Side-chain swaps in a minibinder against a DUF4258 protein

The target is a DUF4258 domain-containing protein from the DPANN group, possibly a single domain of it.

Target sequence: MKIRRIIIEELAQEKILGHGLEIVEVENGMLFGNPKFLNDRYGRYLAITHHNRYITVVFEYINLDAHVITAYKSSDWQIILYKRK

Starting binder: GLSSAEEYRRHLRKFAARMRKQAEKYGVEPSKITAKIALEALDILEEELGDDFDFLMFAAFEGEEDSPEKRRFMRAFFEAAKKVIAAQ

Predicted complex (target, then binder):
């Protein structure tokens, strides 16, 4: 999947911070964490990636842009999927 | 920090602990679901489910508590686990 830009608007930033993540952590994970992507079959994507720790980023993919909806620390099953790919 | 293999094993132990909570429902003694058994069962499951593996695993853990997708994943997982246990 090619991602041109990562867009994190104020509502998504509030959710990310509320989960105890930093915005830079999400950006760096998406750009440099070698993300692995899942599709929920309803137009949303999950990126399982890392920046110092495993995180999961929920986003909509529109015209090569990733519009981030939220992010949180990855669960064990998500880390297992990451490592199996 | 831990090596990638050690991290994987750590998360497999936590995953196995989660699966032990379901084991009796599917006819498997919980104590037999070790990290090693869970890993080997996932290998069998990924082979059997093919392209459906990621989706069913996602549905099992992010979807409704009692769904056809979750039941399919859990049944397949514990049938694979039984095969691995029997081959010990």
């Amino acid at each position: 999947m090619k991602i041109r830009r990562i867009i994190i608007e104020e509502l998504a930033q509030e959710k990310i911070l509320g989960h105890g993540l930093e915005i830079v952590e999400v950006e760096n994970g998406m750009l440099f964490g070698n993300p692995k992507f899942l599709n929920d079959r309803y137009g949303r994507y999950l990126a399982i990636t890392h920046h110092n720790r495993y995180i999961t980023v929920v986003f909509e993919y529109i015209n090569l842009d990733a519009h981030v909806i939220t992010a949180y620390k990855s669960s064990d099953w998500q880390i297992i999927l990451y490592k199996r790919k | 920090g831990l090596s990638s293999a050690e991290e994987y094993r750590r998360h497999l132990r936590k995953f196995a602990a989660r699966m032990r909570k379901q084991a009796e429902k599917y006819g498997v003694e919980p104590s037999k679901i070790t990290a090693k058994i869970a890993l080997e069962a996932l290998d069998i499951l990924e082979e059997e489910l093919g392209d459906d593996f990621d989706f069913l695993m996602f549905a099992a853990f992010e979807g409704e508590e009692d769904s056809p997708e979750k039941r399919r994943f859990m049944r397949a997982f514990f049938e694979a686990a039984k095969k691995v246990i029997a081959a010990q």

All structures and binding outcomes here are computed predictions, not measurements.

1. What does K14S do in the binder's first helix, where Lys14 rests against the target's Asp76? Result: The candidate ranks worse and is dropped. Ser14 still touches Asp76, but may be too short to replace lysine's polar reach. Elsewhere, the target's Arg41 trades the binder's Asp52 for Glu69 as its salt-bridge partner.

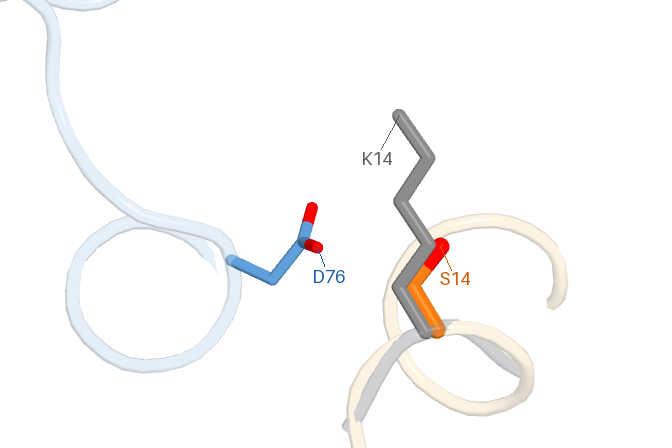
K14S beside the target's Asp76, with the old side chain gray, the new one orange and target residues blue, as in all close-ups. These views use one predicted model apiece and draw its polar contacts as dashes; the text counts only contacts that most of the models share.

2. How does K14N/L39E/F58Q fare? Lys14 meets the target's Asp76, Leu39 in helix 2 grazes its Arg84, and Phe58 in helix 3 covers its Asp40, Leu46 and Trp77. Result: The combination ranks better and becomes the parent sequence, on which further swaps are made. Asn14 hydrogen-bonds to Asp76, Glu39 only brushes Arg84, and Gln58 lies against the target's Leu38 and Trp77. The new hydrogen bond may help, but no swap can be credited alone.

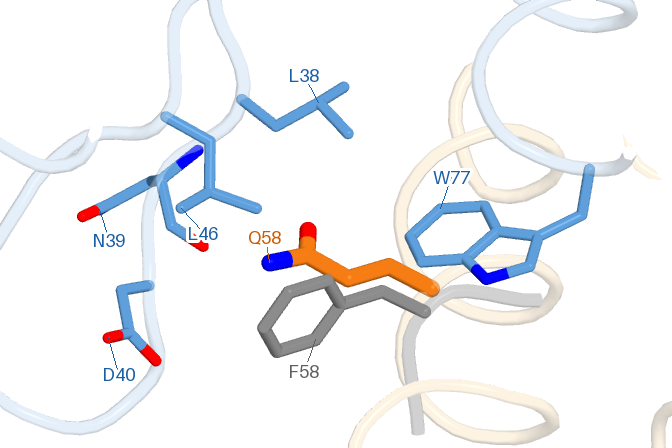
F58Q among the target's Leu38, Asn39, Asp40, Leu46 and Trp77.

3. Glu62 in helix 3 sits near a like charge, the target's Asp40. What happens with E62A? Result: The rank is about the same, so the parent sequence stays. Ala62 touches the target's Trp77, and any repulsion it relieves appears to matter little.

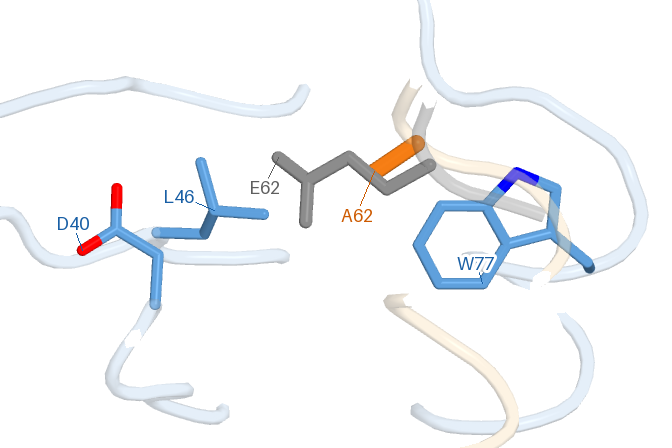
E62A with the target's Asp40, Leu46 and Trp77.

4. What about E7P/F15Y/E62D? In helix 1, Glu7 touches the target's Tyr54 and Phe15 its Ile80, while Glu62 remains near its Asp40. Result: The set is computed to be strongly unfavorable and is discarded. Pro7 has no lasting contact, Tyr15 meets the target's Trp77 and Ile80, and Asp62 meets Trp77. Proline tends to disrupt helices, making it a plausible but unproven cause.

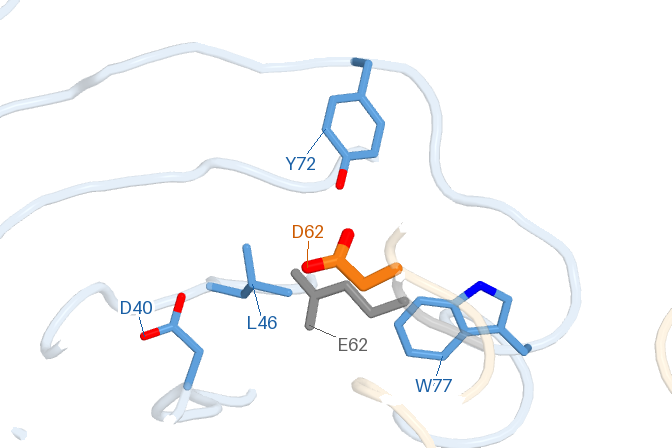
E62D near the target's Asp40, Leu46, Tyr72 and Trp77.

5. How does E7N alone compare, replacing the glutamate that lies against the target's Tyr54? Result: It is inferior by the score and is not kept. Like proline, Asn7 finds no steady partner, suggesting that glutamate's length or charge is useful here.

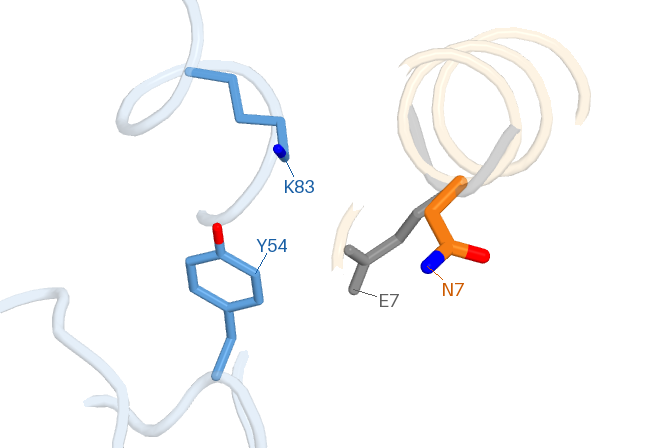
E7N with the target's Tyr54 and Lys83.

6. Arg10 in helix 1 has no consistent contact with the target. What does R10M do? Result: The candidate ranks far worse and is dropped. The model cannot place it reliably on the target, and Arg10's contacts offer no explanation.

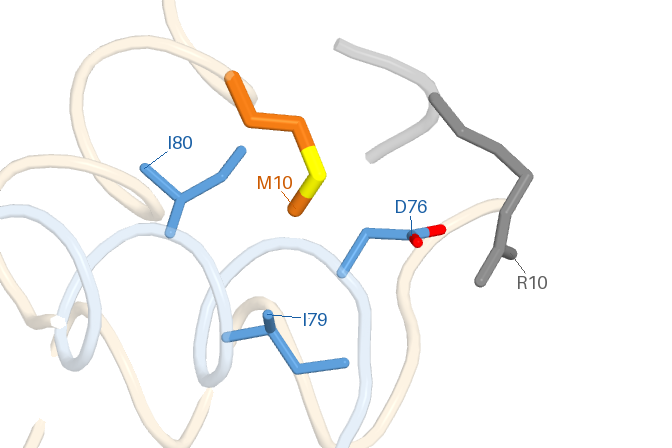
R10M, overlaid on the parent's pose, near the target's Asp76, Ile79 and Ile80.

7. What follows from Y8S/F53L/M57I? Tyr8 in helix 1 contacts the target's Ile80 and Lys83 and hydrogen-bonds to its Arg84. In helix 3, Phe53 touches the target's Leu81, and Met57 its Trp77 and Leu81. Result: The swaps are expected to reduce affinity sharply and are not kept. No dependable pose emerges. Shrinking or reshaping these side chains together probably spoils the hydrophobic fit.

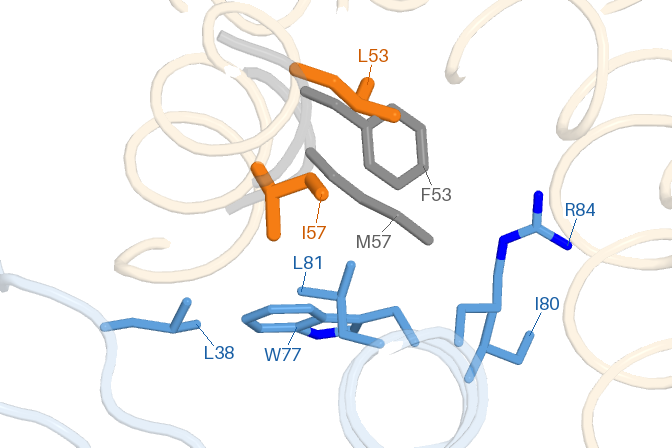
M57I and F53L, overlaid on the parent's pose, with the target's Leu38, Trp77, Ile80, Leu81 and Arg84.

8. Gly63, in the loop after helix 3, makes no lasting target contact. What comes of G63D? Result: This swap is computed to be favorable and joins the parent sequence. Asp63 forms a salt bridge with the target's Arg41 and a hydrogen bond with its Tyr42, probably anchoring this edge of the site. Helix 1 also gains contacts with the target's Trp77, Ile80 and Arg84.

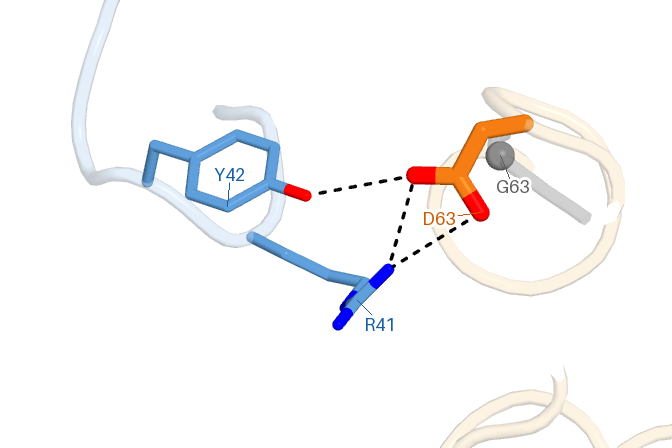
G63D beside the target's Arg41 and Tyr42.

9. How does F15W/K36E/F61M compare? Phe15 lies against the target's Trp77 and Ile80, Phe61 in helix 3 touches Trp77, and the binder's Lys36 in helix 2 has no steady partner. Result: The score is essentially unchanged, and the parent sequence stands. Trp15 and Met61 keep the old contacts, while Glu36 stays unengaged. Both hydrophobic replacements seem tolerated, though opposing effects could cancel.

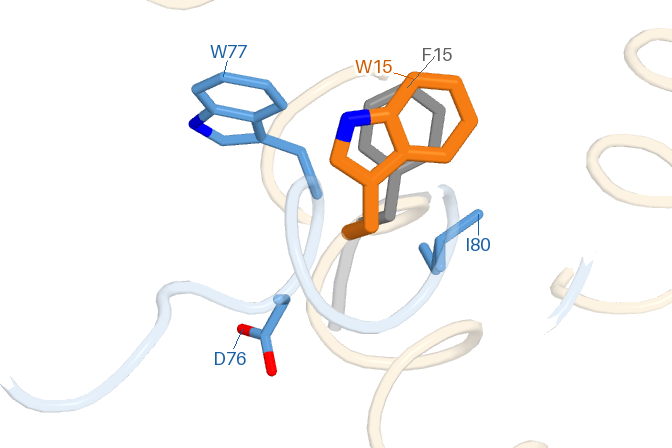
F15W with the target's Asp76, Trp77 and Ile80.

10. What is the effect of H11F/L42Q/D54Q? His11 in helix 1 hydrogen-bonds to the target's Asp76 and touches its Ile79 and Ile80. The backbone of Leu42 in helix 2 hydrogen-bonds to the target's Arg84, and Asp54 in helix 3 pairs with the target's Lys36. Result: The candidate is far inferior by the score and is set aside, with its pose left uncertain. Phenylalanine cannot make histidine's hydrogen bond, and glutamine lacks both aspartate's charge and leucine's hydrophobicity. Any of these losses could contribute.

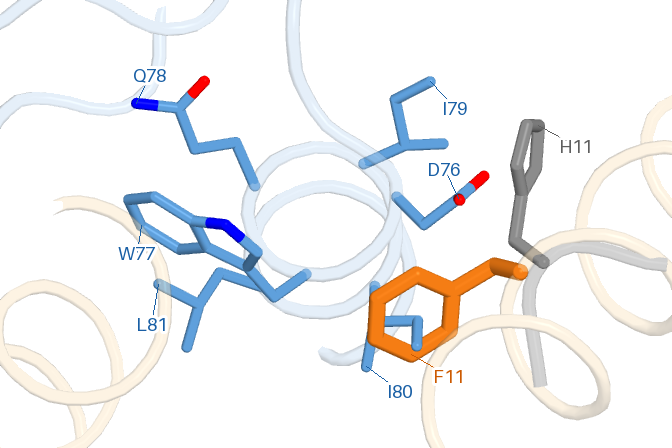
H11F, overlaid on the parent's pose, along the target's Asp76 to Leu81.

11. Glu62, still near the target's Asp40, now forms a salt bridge with its Arg41 and a hydrogen bond to that residue's backbone. What does E62I do? Result: It ranks much worse and is dropped. Ile62 makes no steady contact, and the binder's His11 and Leu12 leave the target's Ile80. Alanine was tolerated earlier, so either the Arg41 contacts have made glutamate more valuable or branched isoleucine fits poorly.

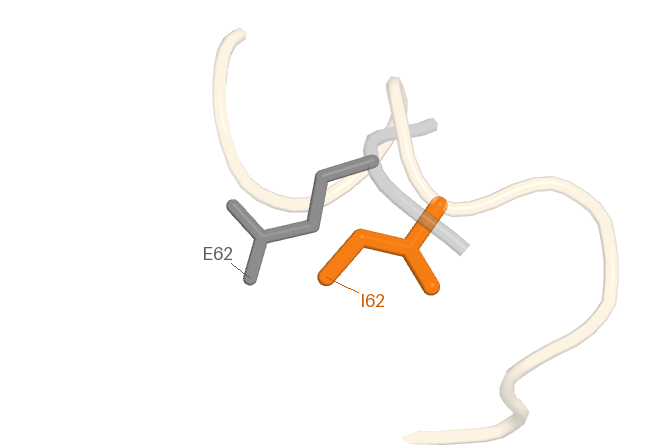
E62I, with the old binder overlaid on the new pose and no target residue near enough to draw.

12. How does F53L/F55H/D63S perform? Phe53 touches the target's Leu81, Phe55 in helix 3 lies against its Asp40 and Arg41, and Asp63 engages its Arg41 and Tyr42. Result: The set is expected to reduce affinity and is not adopted. None of the new residues holds a contact, and the binder's Glu7 loses its salt bridge to the target's Lys83. Removing the acid at 63 probably contributes, given candidate 8.

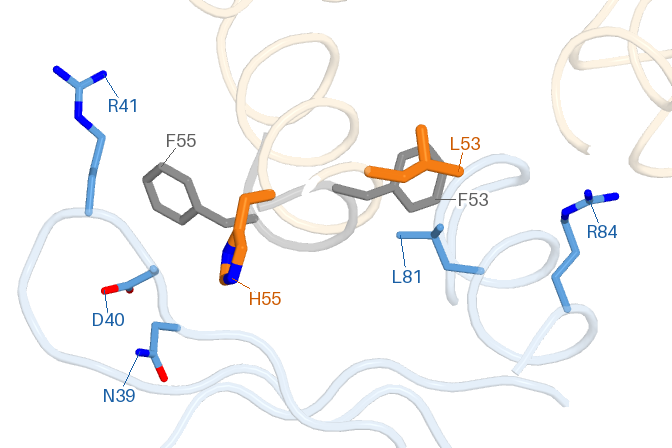
F55H and F53L with the target's Asn39, Asp40, Arg41, Leu81 and Arg84.

13. Ser67, in a binder loop, just brushes the target's Arg41. What happens with S67E? Result: The swap is computed to be highly unfavorable and is discarded. Glu67 does not pair with Arg41, and the binder's His11 and Leu12 lose the target's Ile80. The local contacts do not explain so large a drop, though the serine may help shape the loop.

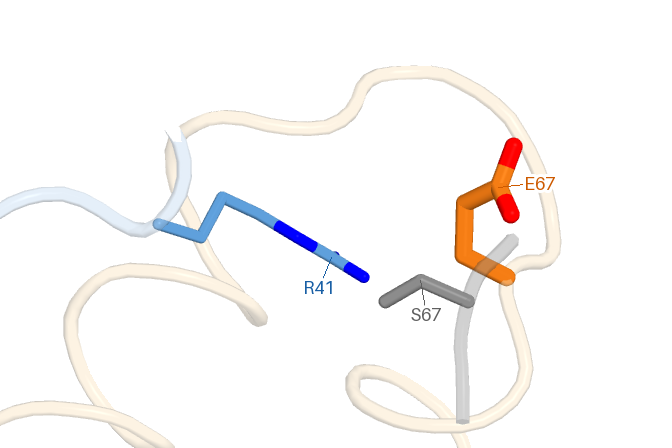
S67E near the target's Arg41.

14. Where does F15H/L42Q/F61V lead? Phe15 and Phe61 both touch the target's Trp77, Phe15 also meets its Ile80, and Leu42's backbone bonds to its Arg84. Result: The candidate ranks far worse and is dropped. The binder shifts, putting His15 and Gln42 against Trp77 and Val61 against the target's Ser75, while the binder's Glu46 loses Arg84. Smaller or more polar side chains probably hold the hydrophobic patch less well.

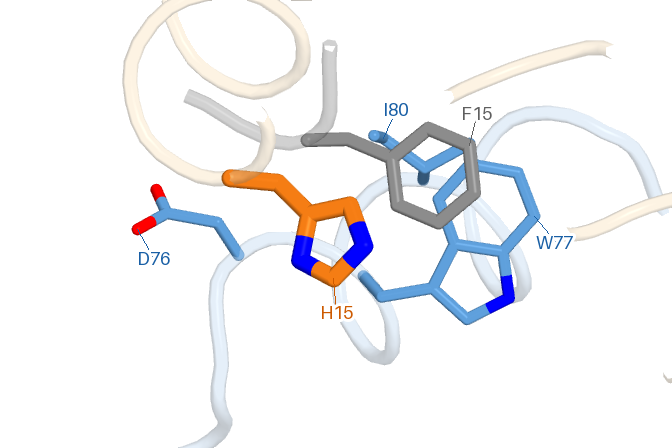
F15H with the target's Asp76, Trp77 and Ile80.

15. What does F15W/E39D/F61M give? Phe15 contacts the target's Trp77 and Ile80, Glu39 grazes its Arg84, and Phe61 meets Trp77. Result: The combination is expected to enhance affinity and becomes the parent sequence. Trp15 and Met61 preserve those hydrophobic contacts, and Asp39 forms a salt bridge with Arg84. Because F15W/F61M made little difference in candidate 9, Asp39 is the likeliest contributor, although K36E clouds that comparison.

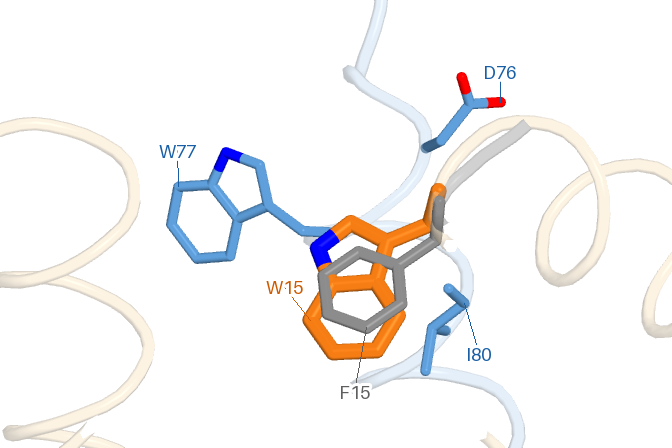
F15W alongside the target's Asp76, Trp77 and Ile80.

16. How about E7S/D54E/D63L? Glu7, Asp54 and Asp63 form salt bridges with the target's Lys83, Lys36 and Arg41, respectively. Result: This candidate is inferior by the score and is not kept. Glu54 retains its bridge, but Ser7 only skims Lys83, and Leu63 rests on Arg41 with no charge to offer. The lost ion pairs are the probable cost.

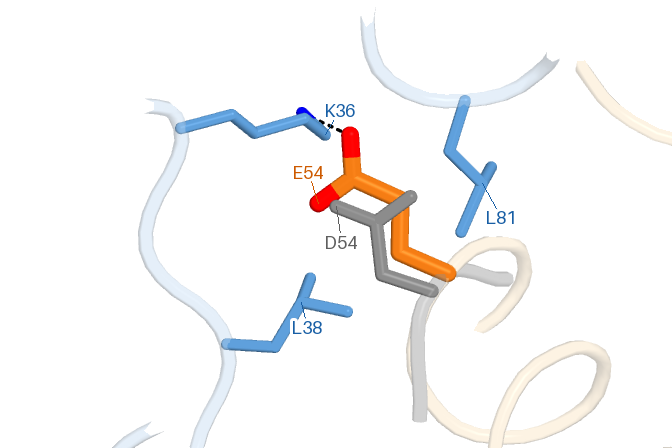
D54E with the target's Lys36, Leu38 and Leu81.

17. Asp43 in helix 2 forms a salt bridge with the target's Arg84. What does D43Y do? Result: It is expected to reduce affinity greatly and is dropped. Tyr43 scarcely reaches Arg84, suggesting that a bulky neutral ring cannot stand in for this acid, even with the binder's Asp39 and Glu46 nearby.

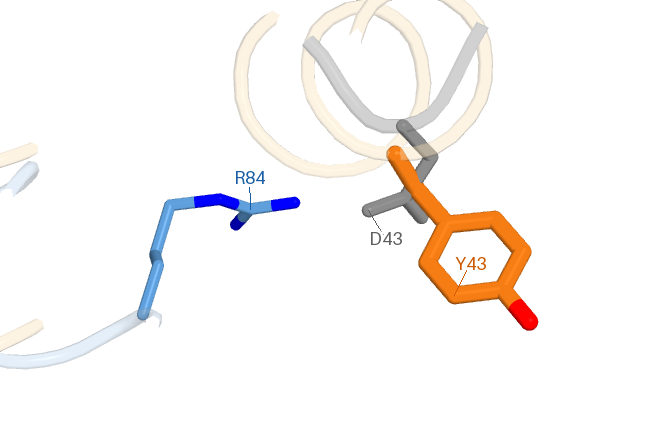
D43Y beside the target's Arg84.

18. What comes of F53V/M57L/Q58L in helix 3? Phe53 touches the target's Leu81, Met57 its Trp77 and Leu81, and Gln58 its Leu38 and Trp77. Result: The set ranks far worse and is discarded. The binder moves, leaving Val53 and Leu58 without steady partners and Leu57 against the target's Asp40. The new residues are all hydrophobic, so shape and reach probably matter too.

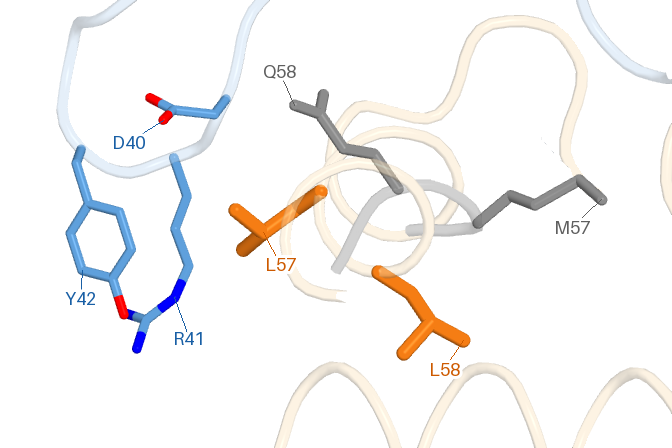
M57L and Q58L, with the old binder overlaid on the new pose, near the target's Asp40, Arg41 and Tyr42.

The best design is candidate 15, which carries K14N/F15W/L39D/F58Q/F61M/G63D relative to the starting binder. It ranks far better than the start, and its interface is predicted with confidence.

Final binder: GLSSAEEYRRHLRNWAARMRKQAEKYGVEPSKITAKIADEALDILEEELGDDFDFLMQAAMEDEEDSPEKRRFMRAFFEAAKKVIAAQ

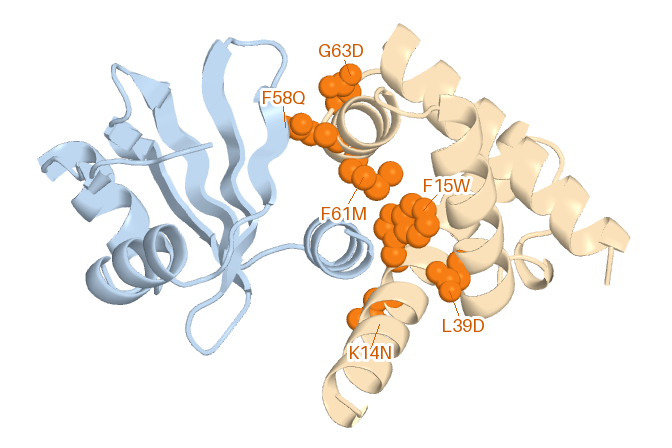
The final complex, with the target pale blue, the binder pale orange and side chains that differ from the start as orange spheres.

The predictions favor a hydrophobic center over the target's Trp77, Ile80 and Leu81, covered by aromatics at binder positions 8, 15 and 53 and by methionine at 57. Position 15 accepts phenylalanine or tryptophan, and 61 phenylalanine or methionine. Beside this center, the binder's Gln58 meets the target's Leu38 and Trp77, while His11 and Asn14 offer polar groups to its Asp76.

Around the rim, the predictions favor acids facing the target's basic residues: binder Asp39, Asp43 and Glu46 at Arg84, Asp63 and Glu69 at Arg41, Glu7 at Lys83, and Asp54 at Lys36. Single swaps give the clearest support for positions 7, 43 and 63, while the case for the hydrophobic center rests on combined swaps.

The predictions disfavor neutralizing those acids, shrinking the central side chains, or putting isoleucine at binder position 62. They also favor keeping the binder's Arg10 and Ser67, whose replacements are costly even though both residues make little or no contact with the target.